Side-chain changes in a nanobody against a YkgJ family cysteine cluster protein

The target is a YkgJ family cysteine cluster protein from the Parcubacteria group, possibly one domain of it.

Target sequence: MLFELRTCGTCGACCKTHFVHELDKPGGQWCKYRLPGRGCQIYGHHPRACKTFRCQWLLGRGEVEERPDRTHLVLDFIGGEKLGEPLFLIWEVKRGMLRSPLAREAEVDVFDQGIVVCRMPLAKQPTLIVPPGRQPEKIIEAFKSVGINVNVCYRTA

Starting nanobody, numbered sequentially along the chain: QVQLVESGGGLVQAGDSLRLSCAASGRTRSNRVYGWFRQALGKEREFVAVINMNLDSTYYTDSVKGRFTISRDNAKNTVYLQMNSLKPEDTAVYYCARMFYFSDGNGLLKFETVYWGQGTQVTVSS

The predicted pose of the binder on its target:
Amino acid sequence: MLFELRTCGTCGACCKTHFVHELDKPGGQWCKYRLPGRGCQIYGHHPRACKTFRCQWLLGRGEVEERPDRTHLVLDFIGGEKLGEPLFLIWEVKRGMLRSPLAREAEVDVFDQGIVVCRMPLAKQPTLIVPPGRQPEKIIEAFKSVGINVNVCYRTA
Amino acid sequence: QVQLVESGGGLVQAGDSLRLSCAASGRTRSNRVYGWFRQALGKEREFVAVINMNLDSTYYTDSVKGRFTISRDNAKNTVYLQMNSLKPEDTAVYYCARMFYFSDGNGLLKFETVYWGQGTQVTVSS
């Protein structure tokens, strides 16, 4: 491990946002094994997808106070080797949080670095925000392969 | 737009010290992983050091451990590379890089560079 990580503590925000096929858990819905304020009931026996996921806050992005359960946003990054382009994802945990100042700040920060941003709302089609020079086709195909259509917005600023 | 501006390079003699600076501008408040890479003539660009400014954590390539120190000034949004006990083998163009730290699908922690500075030359004579 290259860096020390933050610890999740009682955060469980990704237990809502992320799909977990081993448990037949759809994205955007709370996992049945998640106890609010207490963590995972099956910790240690939870699926590999949950064991390997690390959100950007856990990896040191943002202030300590910006833990996903407090901000209602899970920030995620997928490296370019997997999708042909790097992808930053902003998952809302609570309806409307994609419009929050923090979500907008993260989107602008990442977009200004020339990285594709994906807004992941709870119950609506995601939107890819594509900066100049990026080719989002493999990203679009990856979403389609799991049954998700995306809106695509090509932007210069 | 994010901009990275390196400074502090120059010509020095073996055993000397130099301090490189990388000033980051634009909207950089929330993504705070920066690194230094170097490229010697005829060689591939190689990793030197990385800092996660929020975790106050650093990592170095083996050839510079104990001689180089990466540090930061969060108020100035600036990253430094203090290079002590310089050797001719350290001669290279040094690049500042803004990076993302992430976990891949197998749980392996990786960096991906997303923006490079213009580079600053460091030359160490015998």

All structures and effects described here come from comparing computed models, and none has been measured.

1. E112Y replaces a CDR3 glutamate that rests against target Phe77 and Gly79 and hydrogen-bonds to the Gly80 backbone. In silico, the change should raise affinity. Tyrosine gives up the hydrogen bond but lies against target Phe77 and Pro86, a nonpolar surface that probably suits a ring better than a charge. This variant becomes the current lead.

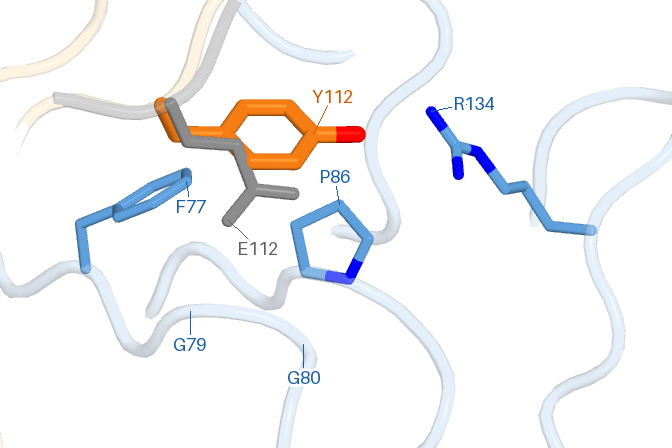
E112Y near target Phe77, Gly80 and Pro86, with the old side chain gray, the new one orange and target residues blue. Here and below, any dashes link polar atoms that lie close in one sampled model; a bond that most other predictions lack is treated as absent in the text.

2. R98L and Y101L alter CDR3. Arg98 now only grazes target Asp109 and Gln113, while Tyr101 contacts target Phe3 and Leu59 and hydrogen-bonds to the Phe3 backbone. Engagement with the target likely intensifies. Leu98 finds no steady partner, but Leu101 keeps the nonpolar contacts and a main-chain bond to target Gln56, suggesting that the tyrosine hydroxyl is dispensable. Both changes carry forward, their separate contributions unknown.

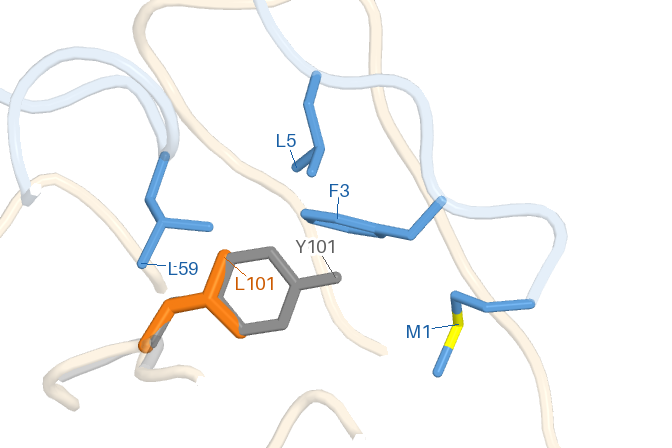
Y101L beside target Met1, Phe3, Leu5 and Leu59.

3. L98R and V114T replace the unengaged Leu98 and a CDR3 valine lying against target Gln113. The variant is predicted to bind no differently and is set aside. Thr114 adds a hydrogen bond to that glutamine. Arg98 pairs with target Asp109 as binder Arg27 loses the same partner, so one salt bridge may simply replace another.

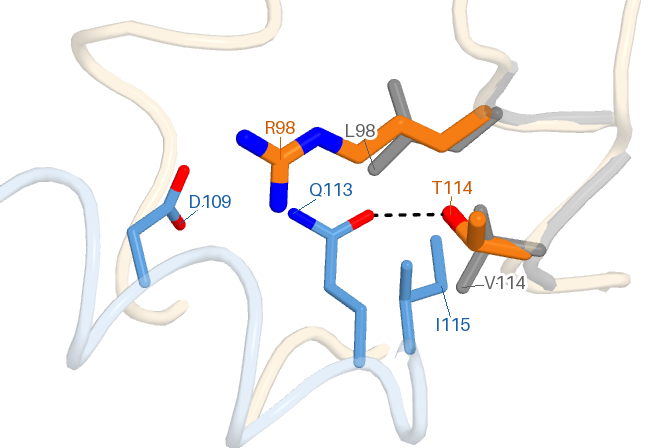
V114T and L98R with target Asp109, Gln113 and Ile115.

4. S30G removes a CDR1 side chain that brushes target Arg61, Asp109 and Gln113, and L109I reshapes a CDR3 contact with target Leu5. No effect on binding is predicted, and the current lead stays. Gly30 remains peripheral, while Ile109 shifts to target Met1 and Arg54, apparently an even trade.

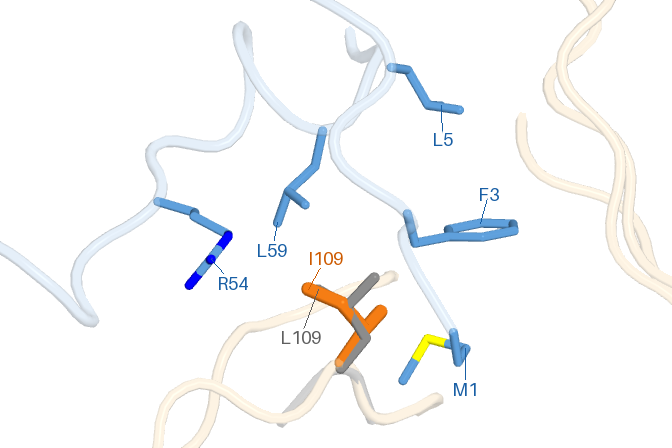
L109I among target Met1, Leu5 and Arg54.

5. R29K, F111L and V114T replace a CDR1 arginine paired with target Glu105, a CDR3 phenylalanine with no steady contact, and the valine beside target Gln113. In silico, affinity should not change. Lys29 pairs with target Glu66 and Glu105, Leu111 reaches Met1, and Thr114 again bonds to Gln113. The extra contacts bring no evident benefit, and none of the changes is kept.

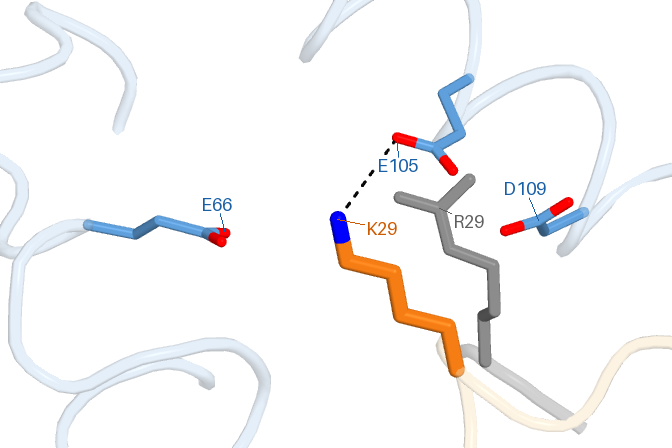
R29K near target Glu66, Glu105 and Asp109.

6. S30A, F102Y and L109Q alter the peripheral serine, a CDR3 ring on target Phe77 and Gly79, and the leucine against target Leu5. Engagement likely remains steady, leaving the current lead in place. Ala30, Tyr102 and Gln109 hydrogen-bond to target Arg61, Glu81 and the Phe3 backbone, respectively. These gains may be offset by the bonds that binder Ser57 and Ser103 lose.

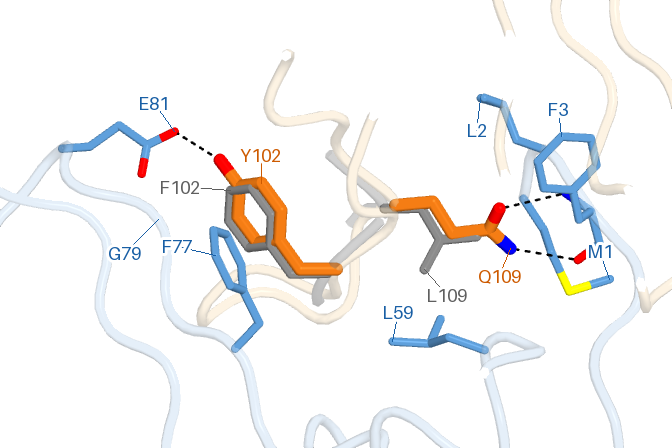
F102Y and L109Q with target Leu2, Phe3, Phe77 and Glu81.

7. D56S changes a CDR2 residue with no steady target contact, and V114I enlarges the valine against target Gln113. The model has this variant binding no differently, and it is dropped. Ser56 is also unengaged and Ile114 meets the same glutamine, so the interface gains little.

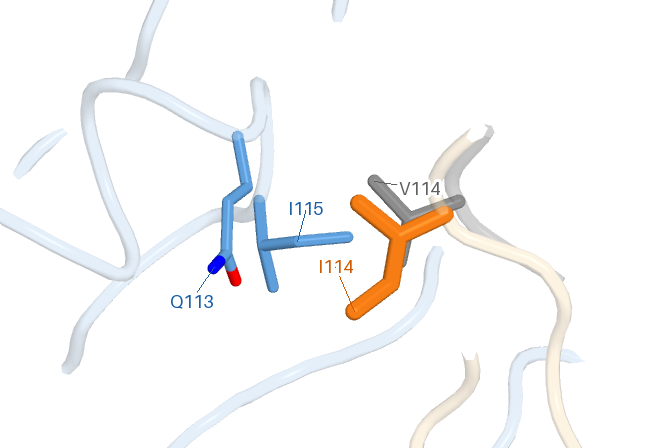
V114I beside target Gln113 and Ile115.

8. S57Y, F102W and V114I enlarge three residues. Ser57 in CDR2 touches target Phe3 and bonds to the Glu4 backbone, Phe102 covers target Phe77 and Gly79, and Val114 meets target Gln113. The predicted effect is neutral, and the current lead stands. Trp102 spreads onto target Ile78 and Gly80, while Tyr57 reaches Met1 but forfeits the backbone bond. Gains and losses plausibly cancel.

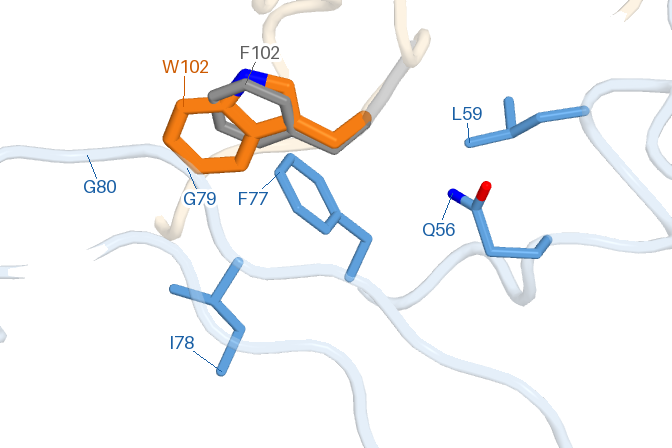
F102W along target Phe77, Ile78, Gly79 and Gly80.

9. S103R replaces a CDR3 serine that hydrogen-bonds to target Arg54 and the Thr52 backbone. In silico, this should lower affinity, so the serine stays. Arg103 forms a salt bridge with target Asp76 and main-chain bonds to Phe77 and Gly79, but binder Asn106 and Gly107 lose their bonds to target Arg48 and Arg54. The long side chain probably displaces a loop that the small hydroxyl helps to seat.

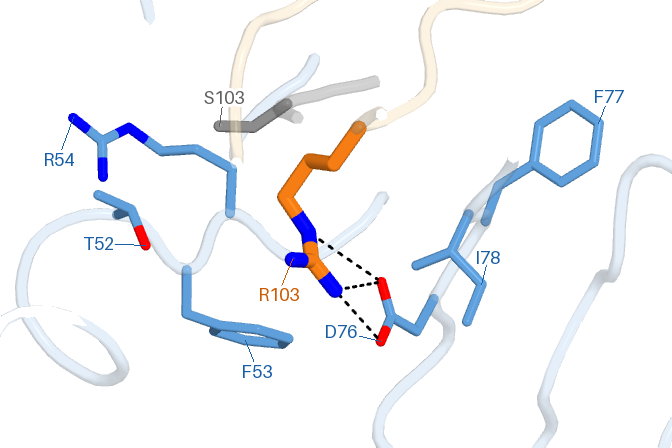
S103R among target Thr52, Arg54, Asp76 and Phe77.

10. S30G and L98R return alongside G105D. Ser30 is peripheral, Leu98 is unengaged, and Gly105 in CDR3 only skims target Arg48 and Thr52. Engagement likely intensifies, and all three changes enter the current lead. Gly30 and Arg98 touch the target lightly, whereas Asp105 forms a salt bridge with target Lys82. That charge pair is a plausible cause, since the other two changes appeared in neutral variants, but it is not tested alone.

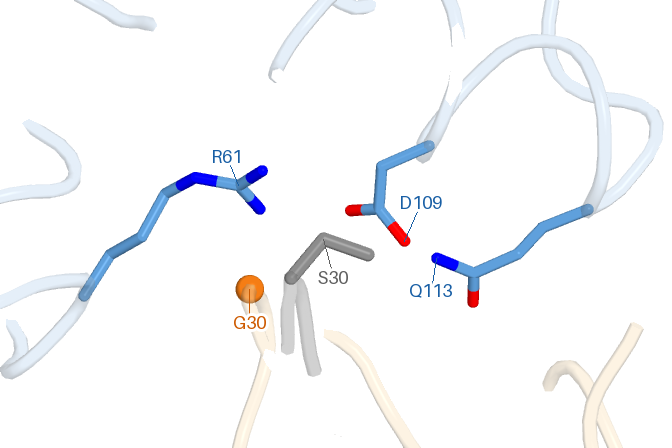
S30G near target Arg61, Asp109 and Gln113.

11. T58V and Y59W alter CDR2, where Thr58 grazes target Leu2 and Phe3 and Tyr59 lies against Met1 and Phe3. G107P replaces a CDR3 glycine whose main chain bonds to target Arg54. The variant is predicted to bind worse and is discarded. Val58 and Trp59 make much the same contacts, but Pro107 loses the bond, and binder Phe100 leaves target Phe88 and Gln113. Proline's rigid backbone may distort the loop, though the other changes could contribute.

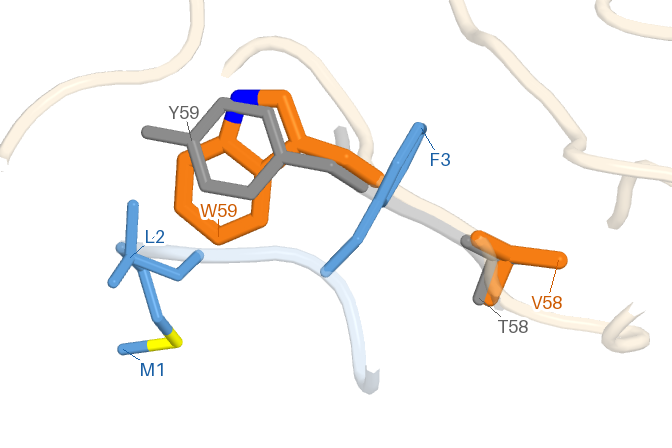
Y59W and T58V beside target Met1, Leu2 and Phe3.

12. L55I, F100P and K110Q are made together. Leu55 in CDR2 contacts target Leu5, Arg6 and Gly60. In CDR3, Phe100 nestles among target Phe77, Phe88, Val110 and Gln113, and Lys110 pairs with target Glu81. The predicted effect is strongly unfavorable, and the current lead is retained. Ile55 keeps its partners, but Pro100 merely brushes target Gln56 and Gln110 loses the salt bridge. Vacating the hydrophobic patch is probably costly, although that loss cannot be separated from the other changes.

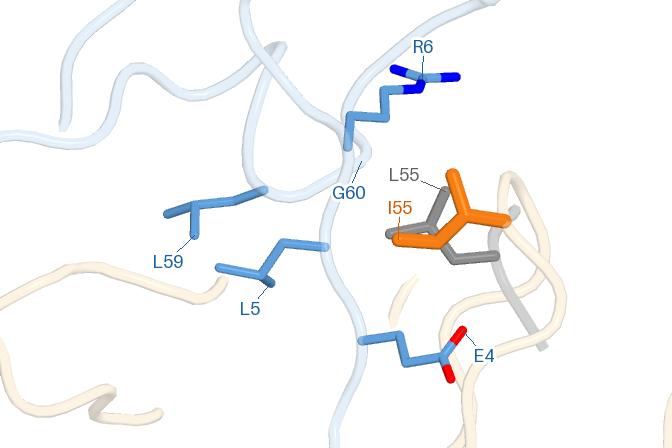
L55I against target Leu5, Arg6 and Gly60.

13. Y59H replaces the tyrosine against target Met1 and Phe3. In silico, affinity should be unaltered, and the change is not adopted. Histidine touches the same residues, so a smaller ring seems sufficient here.

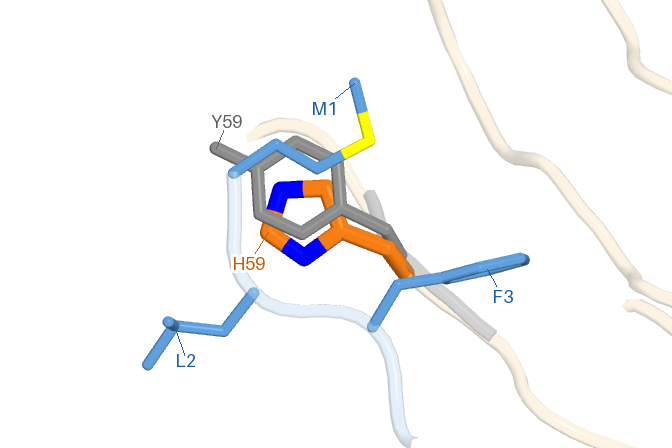
Y59H beside target Met1, Leu2 and Phe3.

14. R29K, now alone, replaces an arginine that has only slight contact with target Glu105 and Asp109 in the current lead. Engagement likely remains steady, and arginine stays. Lys29 keeps the positive charge and just brushes target Asp109, consistent with a peripheral position.

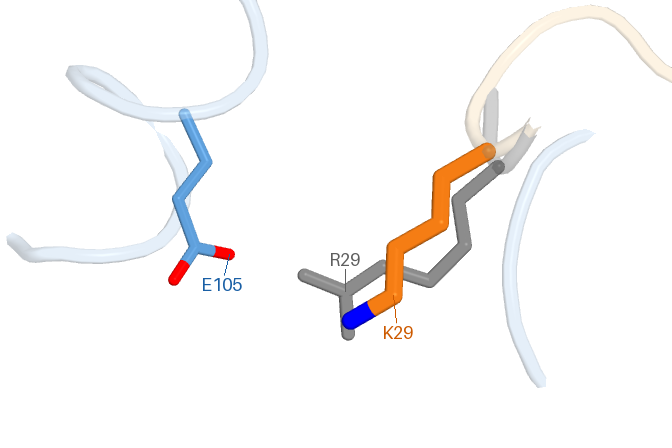
R29K near target Glu105.

15. Y115I removes a CDR3 ring resting on target Gln113. The variant is expected to bind no differently and is not kept. Ile115 of the binder hardly reaches that glutamine, but its neighbor Val114 gains contact with target Ile115, which may compensate.

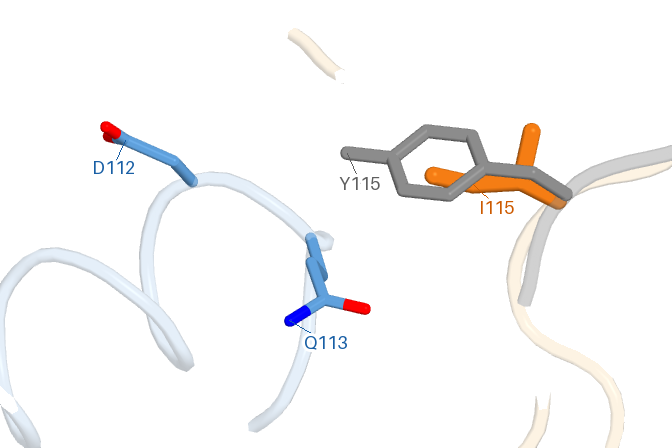
Y115I near target Asp112 and Gln113.

16. L101F, L109W and V114Q enlarge three CDR3 residues. Leu101 contacts target Phe3 and Leu59, Leu109 contacts target Leu5 and Arg54, and Val114 meets target Gln113. The prediction is strongly unfavorable, so the current lead holds. Both new rings touch more of the target and Gln114 bonds to target Arg134 and the Gln113 backbone, yet binder Ser103 and Gly107 lose their bonds to target Arg54. The rings may crowd the loop out of place, though no single change can be blamed.

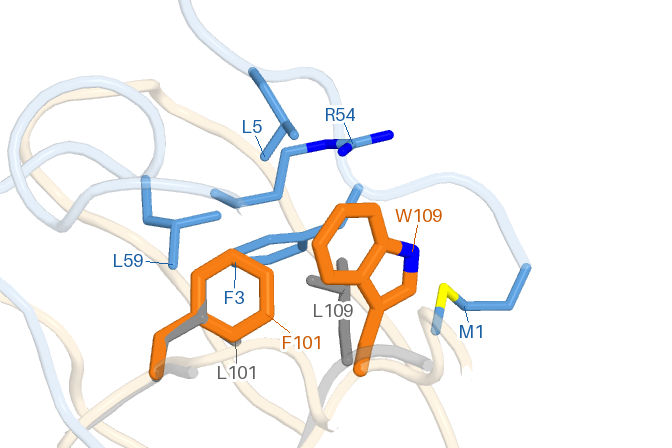
L109W and L101F among target Phe3, Leu5, Arg54 and Leu59.

17. D105Q and V114L replace the aspartate paired with target Lys82 and the valine against target Gln113. In silico, the pair should lower affinity, and neither is kept. Gln105 offers the lysine a hydrogen bond in place of a salt bridge. Leu114 adds contact with target Ile115, while binder Phe100 loses target Gln113. The missing charge is a likely cause, but leucine may share responsibility.

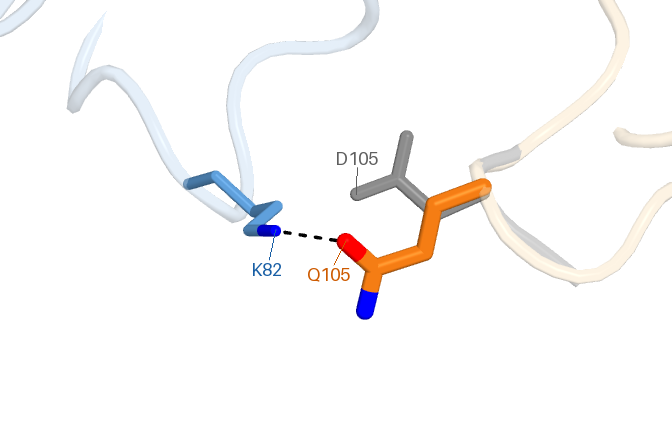
D105Q beside target Lys82.

18. R27W, Y112M and V114S are combined. Arg27 in CDR1 touches target Asp109 and pairs with Asp112, Tyr112 lies on target Phe77, Pro86 and Ile115 and bonds to Arg134, and Val114 meets target Gln113. Engagement likely remains steady, and the current lead stands. Trp27 loses the salt bridge, Ser114 bonds to target Gln113, and Met112 preserves the nonpolar contacts, suggesting that these matter more than aromaticity.

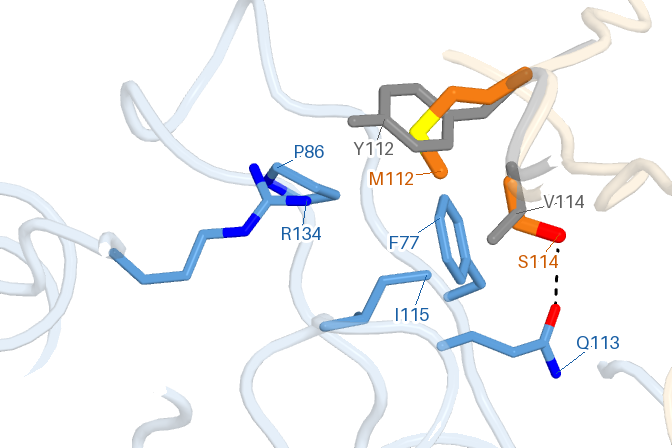
Y112M and V114S with target Phe77, Pro86, Gln113 and Ile115.

The best design is variant 10, which carries S30G, Y101L, G105D and E112Y, with Arg98 restored. It is predicted to bind far better than the starting nanobody, and its modelled interface is confident.

Final sequence: QVQLVESGGGLVQAGDSLRLSCAASGRTRGNRVYGWFRQALGKEREFVAVINMNLDSTYYTDSVKGRFTISRDNAKNTVYLQMNSLKPEDTAVYYCARMFLFSDDNGLLKFYTVYWGQGTQVTVSS

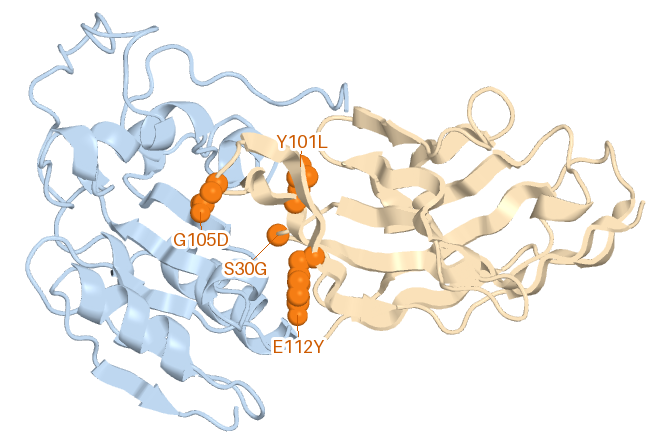
The final complex, with the target pale blue, the binder pale orange and side chains that differ from the start as orange spheres.

The predictions favor a binder whose CDR3 covers two nonpolar areas. Around target Phe77, Pro86 and Phe88, they favor phenylalanine at binder position 100, an aromatic ring at 102, and tyrosine or perhaps methionine rather than glutamate at 112. Around target Phe3, Leu5 and Leu59, they favor moderately sized side chains such as leucine at 101 and 109, supported by Leu55, Ser57 and a ring at 59 in CDR2.

The favored polar contacts come from binder Ser103 and Gly107, which hold target Arg54, and from Asp105 and Lys110, which complement target Lys82 and Glu81. Binder positions 29, 30 and 115 appear tolerant, as does 114 for small or branched residues such as serine, threonine and isoleucine.

The models argue against arginine at 103. Less certainly, because these changes come in groups, they argue against proline at 100 or 107, large rings at both 101 and 109, and loss of the charge at 105 or 110. Added contacts alone are a poor guide, especially when they come at the expense of the loop's bonds to target Arg54.